Mutating a nanobody against a Cellvibrio cupredoxin domain-containing protein

The target was a cupredoxin domain-containing protein from Cellvibrio.

Target sequence: MKWSLGKYSWFLLFLASNVCAIDACPTFTIAITKNIVDPDILVVPANTKIKLIILNNDQTPEEFESRPLKVKKIIMGKTQVIVFIGPLPAGDYTFTGAYHPRSTGGVVRATSPVEVKK

Starting nanobody, numbered sequentially rather than by an antibody scheme: QVQLQESGGGLVQPGGSLTLSCAASGYTSSIDFMGWFRQAPGKENEGVAAIRRRDGETTYADSVKGRFTISRDNAKDTVYLRMNSLKPEDTAIYYCASWGRNYDSDNGIKYWGQGTQVTVSS

The two are predicted to dock like this:
């Protein structure tokens, strides 16, 4: 009986699922302080669902708004909210604070998790 | 100017319910948000819930989501905070607050009530 298991070499090429459970998603934070976001450019892995914590350190309410991220979320002063974004193709995704659009704004930059040749 | 008057605080057992109210008077047409902050002894204040007047959008702190409901009666310029499933950690002074519209300014007009005590204790 021949063990034609040449195929099983393959086979363990398995499908490592890249889907994160909600509580296992990579987590990133954007903080708003004195109407300025920190970081103003947030780098995240592309093609990955991510957990985004938006912390409002100011007392006034803010509205985190991004058409490219499909997020529109009011955040009370002195609290945080959690939103999930992605998976995002590699690229830049702008956001603003709708109550302070000239000062409260930044970019989510999705980069490939595998380095690619430029 | 805007004046805010809270009511409805008190002592309640864990798992109980209370409803706070906040009536606004004065120049209430300037209000864009009304909402609630709370401060427990020895802690910083934190936002609890707010409602935007122009469209009724609500927001909640994660710690109260699913247990607290903010609502409004625009004819009375009043907001309500219905608090269900109260826990000892909800014990605080609850303050009503209001903000005006603030586009490209770092301060909206804001007003505070005097606060009402909520105590959750067995």
């Amino acid at each position: 009986m021949k063990w034609s298991l040449g195929k099983y070499s393959w086979f363990l090429l398995f499908l490592a699922s890249n889907v994160c459970a909600i509580d296992a998603c990579p987590t990133f934070t954007i903080a708003i302080t004195k109407n300025i976001v920190d970081p103003d450019i947030l780098v995240v892995p592309a093609n990955t669902k991510i957990k985004l914590i938006i912390l409002n350190n100011d007392q006034t309410p803010e509205e985190f708004e991004s058409r490219p991220l499909k997020v529109k979320k009011i955040i009370m002063g002195k609290t945080q909210v959690i939103v999930f974004i992605g998976p995002l193709p590699a690229g830049d995704y702008t956001f603003t604070g709708a109550y302070h659009p000239r000062s409260t704004g930044g970019v989510v930059r999705a980069t490939s998790p595998v380095e690619v040749k430029k | 100017q805007v004046q805010l008057q809270e009511s409805g605080g008190g002592l309640v057992q864990p798992g109980g319910s209370l409803t706070l109210s906040c009536a606004a008077s004065g120049y209430t047409s300037s209000i864009d948000f009304m909402g609630w902050f709370r401060q427990a002894p020895g802690k910083e204040n934190e936002g609890v819930a707010a409602i935007r007047r122009r469209d009724g959008e609500t927001t909640y702190a994660d710690s109260v989501k699913g247990r607290f409901t903010i609502s409004r009666d625009n004819a009375k310029d009043t907001v309500y905070l219905r608090m269900n499933s109260l826990k000892p950690e909800d014990t605080a002074i609850y303050y009503c607050a209001s903000w005006g519209r603030n586009y490209d300014s770092d301060n909206g007009i804001k007003y505070w009530g005097q606060g009402t005590q909520v105590t959750v204790s067995s």

All structures and outcomes described here were computed, and none was measured experimentally.

The first variant carried N102P in CDR3, where the binder's Asn102 only grazed target Tyr99 and His100. Predicted binding was essentially unchanged, so the starting design remained the reference. The proline rested against target Pro61 and Tyr99, but binder Asp32, Trp99 and Trp112 each lost a contact, which may have cancelled any gain.

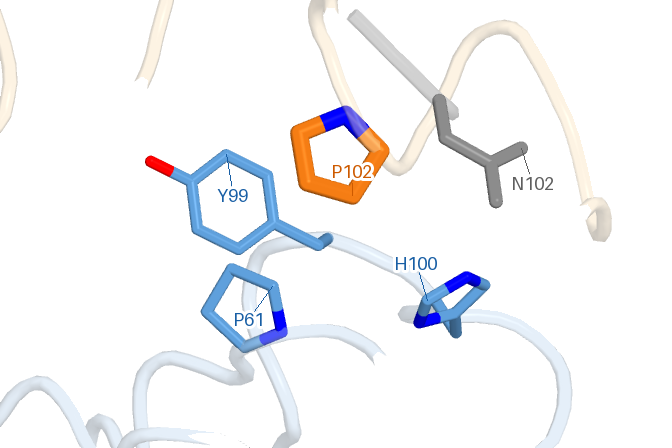
N102P beside target Pro61, Tyr99 and His100, with the old side chain in gray, the new one in orange and target residues in blue. In every panel, a dashed line is a polar contact in that particular model; a bond that most other predictions lack is treated as absent in the text.

W99F replaced a CDR3 tryptophan that lay against target Thr60 and Pro61. Predicted affinity increased, and this variant became the reference. Phenylalanine kept both contacts and added target Gln59, although binder Arg54 lost its hydrogen bond to target Tyr99. The smaller ring probably sat more comfortably against this loop.

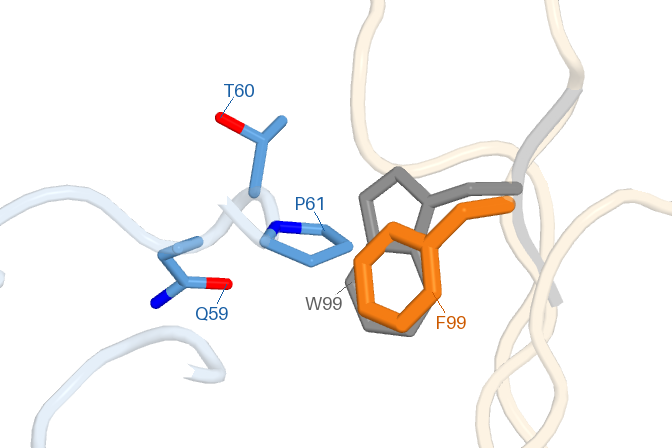
W99F with target Gln59, Thr60 and Pro61.

R52N and E57D came together in CDR2. Binder Arg52 had formed a salt bridge with target Glu63 and a hydrogen bond with target Tyr99, while Glu57 leaned on target Ile74. The variant scored far below the reference and could not be placed reliably on the target. Asparagine lacks the charge and reach of arginine, a plausible cause, though the two mutations were not separated.

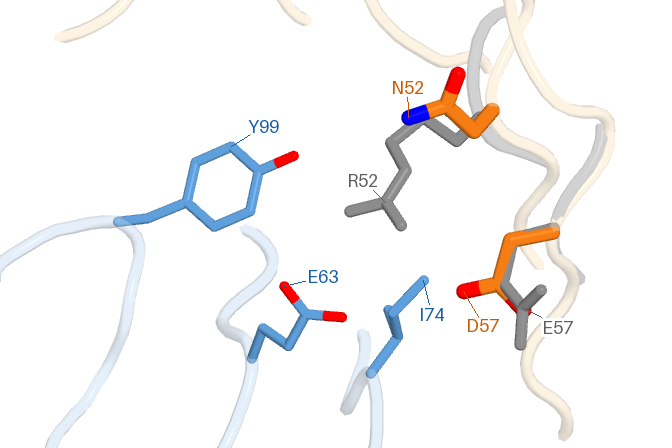
R52N and E57D laid onto the reference pose, with target Glu63, Ile74 and Tyr99.

Y103Q removed a CDR3 ring that rested on target Tyr99. Predicted binding was reduced. Glutamine made only glancing contact with target Tyr99 and His100, suggesting that a flexible amide was a poor substitute for a broad aromatic face.

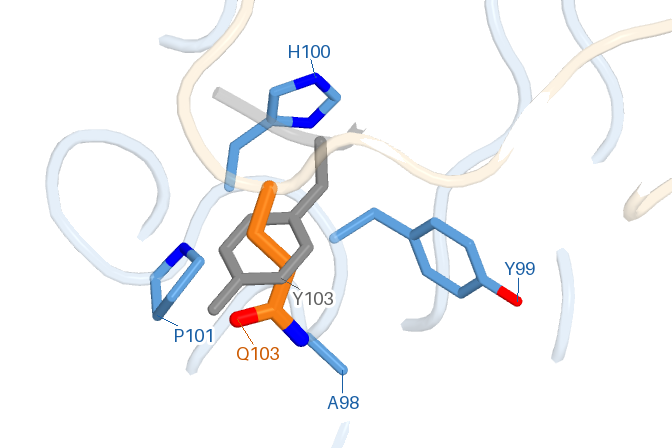
Y103Q near target Ala98, Tyr99, His100 and Pro101.

K110L changed a CDR3 lysine that had no consistent contact with the target. This mutation was predicted to stabilize the complex and was carried forward. Leucine settled against target Gln59 and Thr60, probably covering surface that the mobile, charged lysine had left open. Binder Lys65 also no longer sat close to the like-charged target Lys73, while binder Tyr103 lost its contact with target Tyr99.

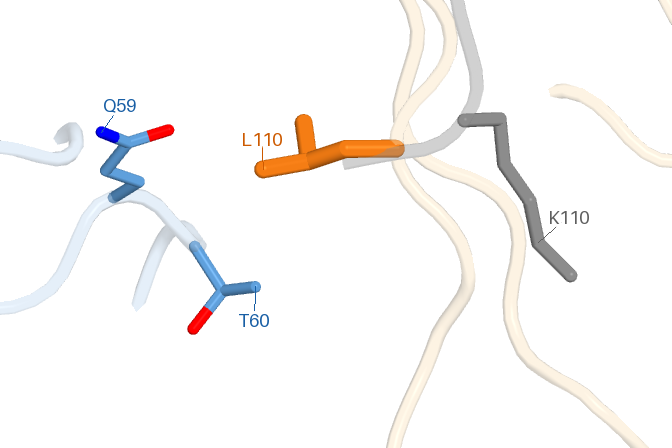
K110L with target Gln59 and Thr60.

The next variant combined R52K and R101S. In the reference, binder Arg52 engaged target Glu63, Ile74 and Tyr99, and Arg101 in CDR3 touched that same tyrosine. Predicted affinity decreased sharply. Ser101 still reached the tyrosine, but Lys52 retained only Ile74, and new hydrogen bonds from binder Asp104 and Asp106 did not compensate. Lysine apparently could not reproduce the forked hydrogen bonding of arginine, although R101S may have contributed too.

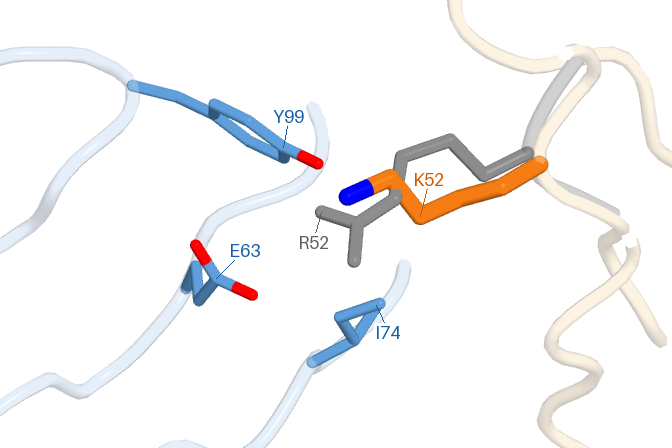
R52K with target Glu63, Ile74 and Tyr99.

L110D put a carboxylate where the binder's leucine met target Gln59 and Thr60. The variant scored below the reference. Aspartate, like the original lysine, found no lasting contact, consistent with a site that suits a nonpolar side chain better than either charge.

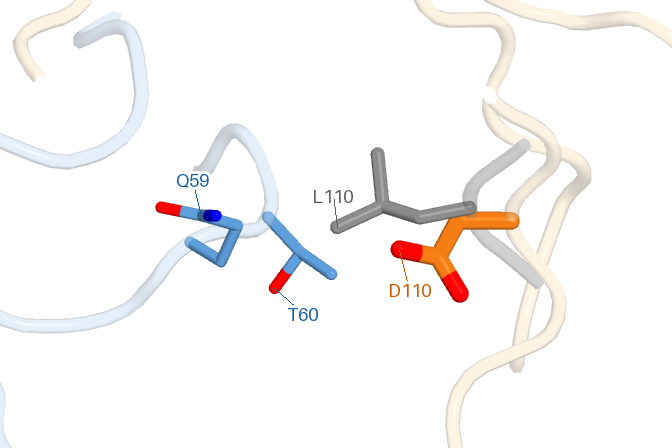
L110D next to target Gln59 and Thr60.

E57Y replaced a CDR2 glutamate that touched target Ile74 and sat near the like-charged target Glu63. It was predicted to destabilize the complex. Tyrosine kept the Ile74 contact and removed the apparent repulsion, but binder Phe37 lost target Met76 and binder Thr59 lost Ile74. The bulky ring may have disturbed neighbouring packing at a cost greater than that of the charge pairing.

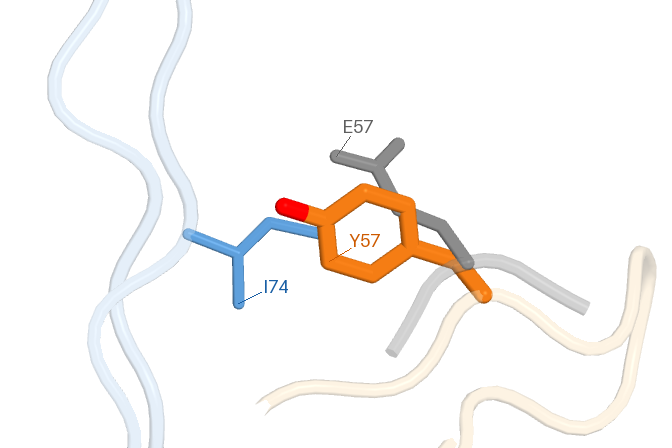
E57Y with target Ile74.

R52W and T59M altered two CDR2 residues: the arginine that bound target Glu63, Ile74 and Tyr99, and a threonine lying across target Ile74 and Met76. Predicted binding was greatly reduced, and no dependable model of the complex emerged. Tryptophan cannot form the salt bridge, and both replacements add bulk, so lost pairing or crowding could have been responsible.

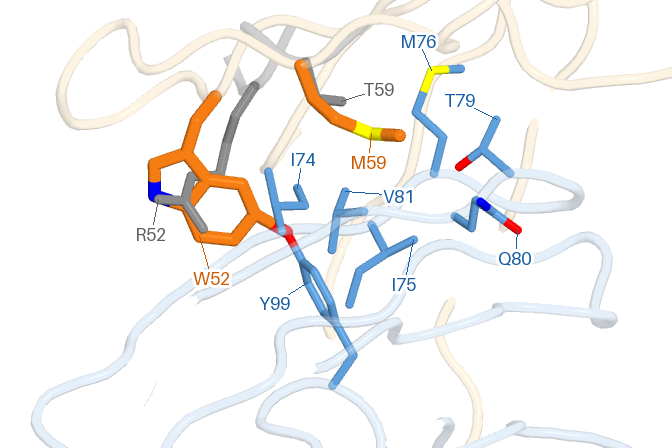
T59M and R52W with target Ile74, Ile75, Met76, Thr79, Gln80, Val81 and Tyr99.

R53L was paired with F99Y. Binder Arg53 in CDR2 had no regular target partner, while Phe99 lay against target Thr60 and Pro61. The pair scored above the reference and took its place, with K110L retained. Leu53 also stayed clear of the target, and the binder's new Tyr99 kept the same two partners. Binder Gly47 lost a backbone hydrogen bond to target Gly77, and Arg52 lost contact with target Ile74. These contacts did not explain the gain, and neither mutation could be credited alone.

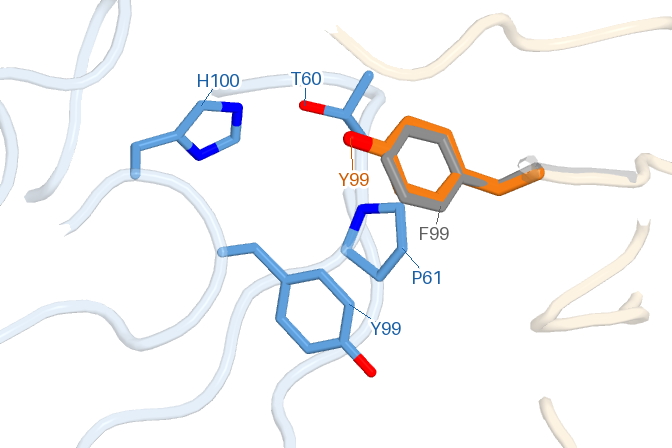
F99Y with target Thr60, Pro61, Tyr99 and His100.

D32E and L110F lengthened a CDR1 aspartate that brushed target Tyr99 and enlarged the leucine beside target Gln59. Predicted affinity decreased. Glu32 remained marginal and Phe110 still touched Gln59. Binder Arg52 regained target Ile74, but the salt bridge between framework Glu44 and target Lys78 disappeared, hinting at a small shift in how the nanobody sat.

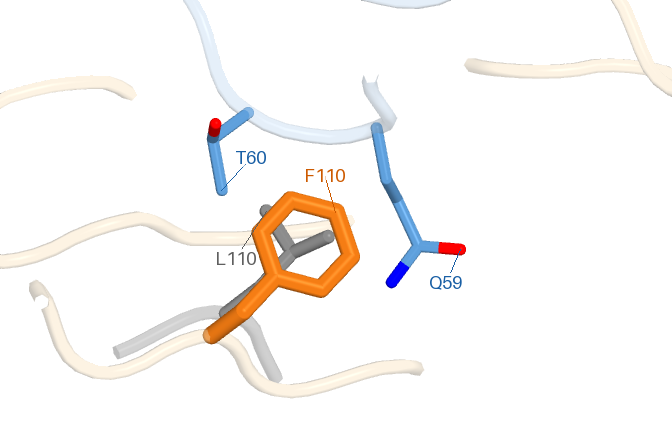
L110F beside target Gln59 and Thr60.

L110F was then made alone, again replacing the leucine against target Gln59. It too scored below the reference. The ring kept that contact and the Glu44 salt bridge to target Lys78 was again lost, despite added contacts from binder Arg52 and Asp106. L110F was therefore sufficient to reduce predicted binding, perhaps because a rigid ring fitted less well than leucine.

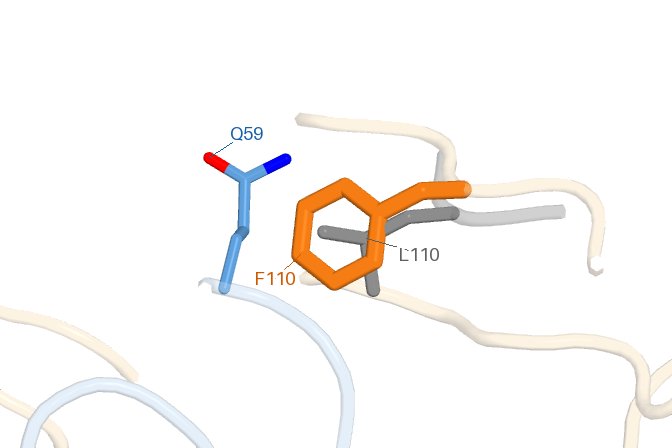
L110F with target Gln59.

D32E next appeared with F33M, also in CDR1. Binder Asp32 skimmed target Tyr99, whereas Phe33 sat among target Pro61, Ile74 and Tyr99. Predicted affinity stayed about level, and the reference was kept. Methionine preserved all three contacts, and Glu32 now lay against target Tyr99 and hydrogen bonded to it, while binder Phe37 lost target Met76. A flexible hydrophobic chain thus seemed able to replace the ring, at least alongside Glu32.

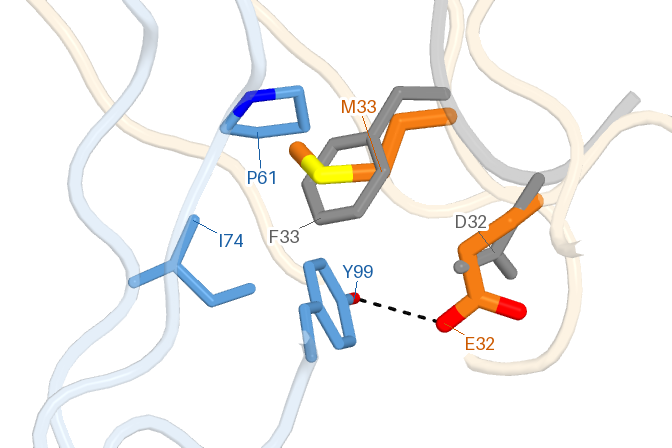
F33M and D32E with target Pro61, Ile74 and Tyr99.

F33Y added a hydroxyl to the binder's ring between target Pro61, Ile74 and Tyr99. The mutation was predicted to destabilize the complex severely. Tyr33 kept those neighbours and the binder's Tyr99 gained contacts, but Arg52 lost its hydrogen bond to target Tyr99, Phe37 lost target Met76, and Arg54 came near the like-charged target Lys72. Most likely this nonpolar site could not accept the hydroxyl without rearranging.

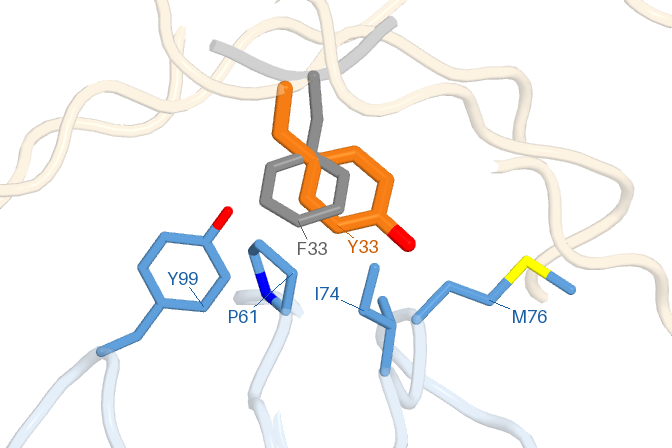
F33Y with target Pro61, Ile74, Met76 and Tyr99.

F33M was also combined with A50D, changing the phenylalanine among target Pro61, Ile74 and Tyr99 and a CDR2 alanine against target Met76. This variant fell far below the reference in predicted binding. Both new residues kept their neighbours, but binder Phe37 lost Met76, Thr59 lost Ile74, and Arg52 lost its hydrogen bond to target Tyr99. Since F33M had been tolerated with D32E, the likelier cause was the charge of Asp50 pressed against a hydrophobic methionine, although A50D was not tested alone.

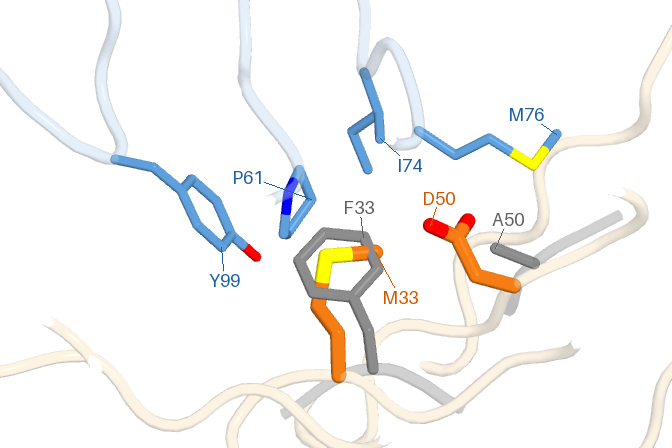
F33M and A50D with target Pro61, Ile74, Met76 and Tyr99.

D32G and N107L changed two peripheral binder residues, Asp32 at the edge of target Tyr99 and Asn107 of CDR3 at the edge of target His100. Predicted affinity decreased steeply. Gly32 made no persistent contact, and Leu107 lay against target Pro61 and Tyr99. Binder Gly47, Arg52 and Thr59 gained contacts, while Leu110 lost target Gln59. Glycine may have loosened CDR1, or leucine may have displaced CDR3, but the contacts did not account for so large a drop.

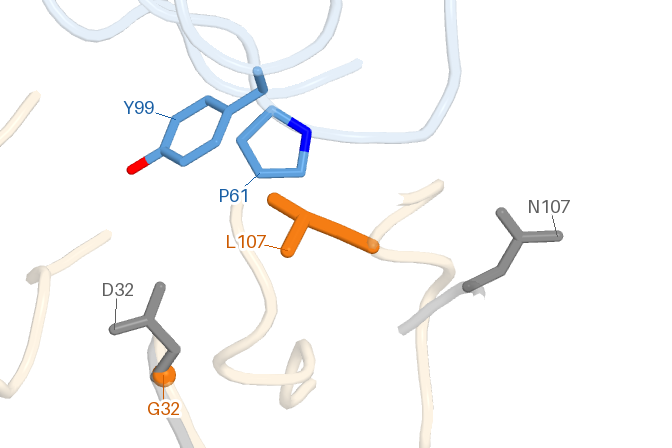
N107L and D32G, with the reference laid onto the new pose, beside target Pro61 and Tyr99.

The best design overall carried R53L, W99Y (reached by way of phenylalanine) and K110L. It scored far above the starting nanobody, and its interface was modelled with confidence.

Final sequence: QVQLQESGGGLVQPGGSLTLSCAASGYTSSIDFMGWFRQAPGKENEGVAAIRLRDGETTYADSVKGRFTISRDNAKDTVYLRMNSLKPEDTAIYYCASYGRNYDSDNGILYWGQGTQVTVSS

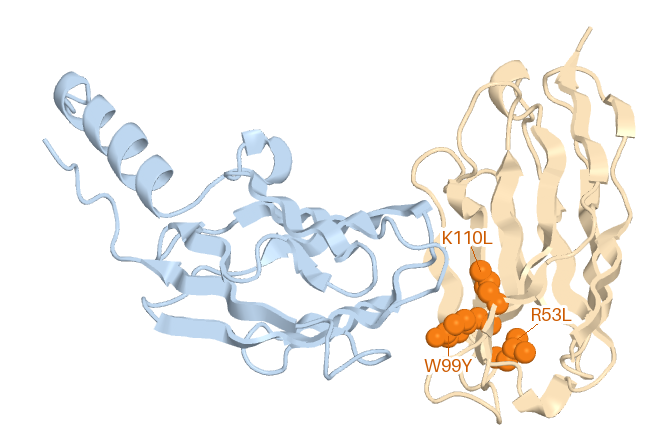
The whole final complex, with the target in pale blue, the binder in pale orange and side chains that differ from the start as orange spheres.

For this target, the predictions favor a closely fitted hydrophobic centre. Binder Phe33 covered target Pro61, Ile74 and Tyr99, Ala50 and Phe37 met Met76, and Thr59 spanned Ile74 and Met76. Position 33 is best kept nonpolar, with no hydroxyl, and position 50 probably small and uncharged. Along the target's Gln59 to Pro61 loop, the models prefer a single aromatic ring at binder position 99 over tryptophan, and leucine at 110 over a charged residue or phenylalanine, with framework Trp112 alongside.

Among the polar contacts, the predictions favor arginine at binder position 52, paired with target Glu63 and Tyr99. Every variant lacking it scored far lower, although each carried a second mutation. Binder Arg54 also hydrogen bonded to target Tyr99, and Glu44 and the Gly47 backbone held target Lys78. Finally, the models favor keeping Tyr103 over glutamine and Glu57 over tyrosine, and they caution against judging a mutation by its own contacts, since several variants preserved those while predicted binding fell.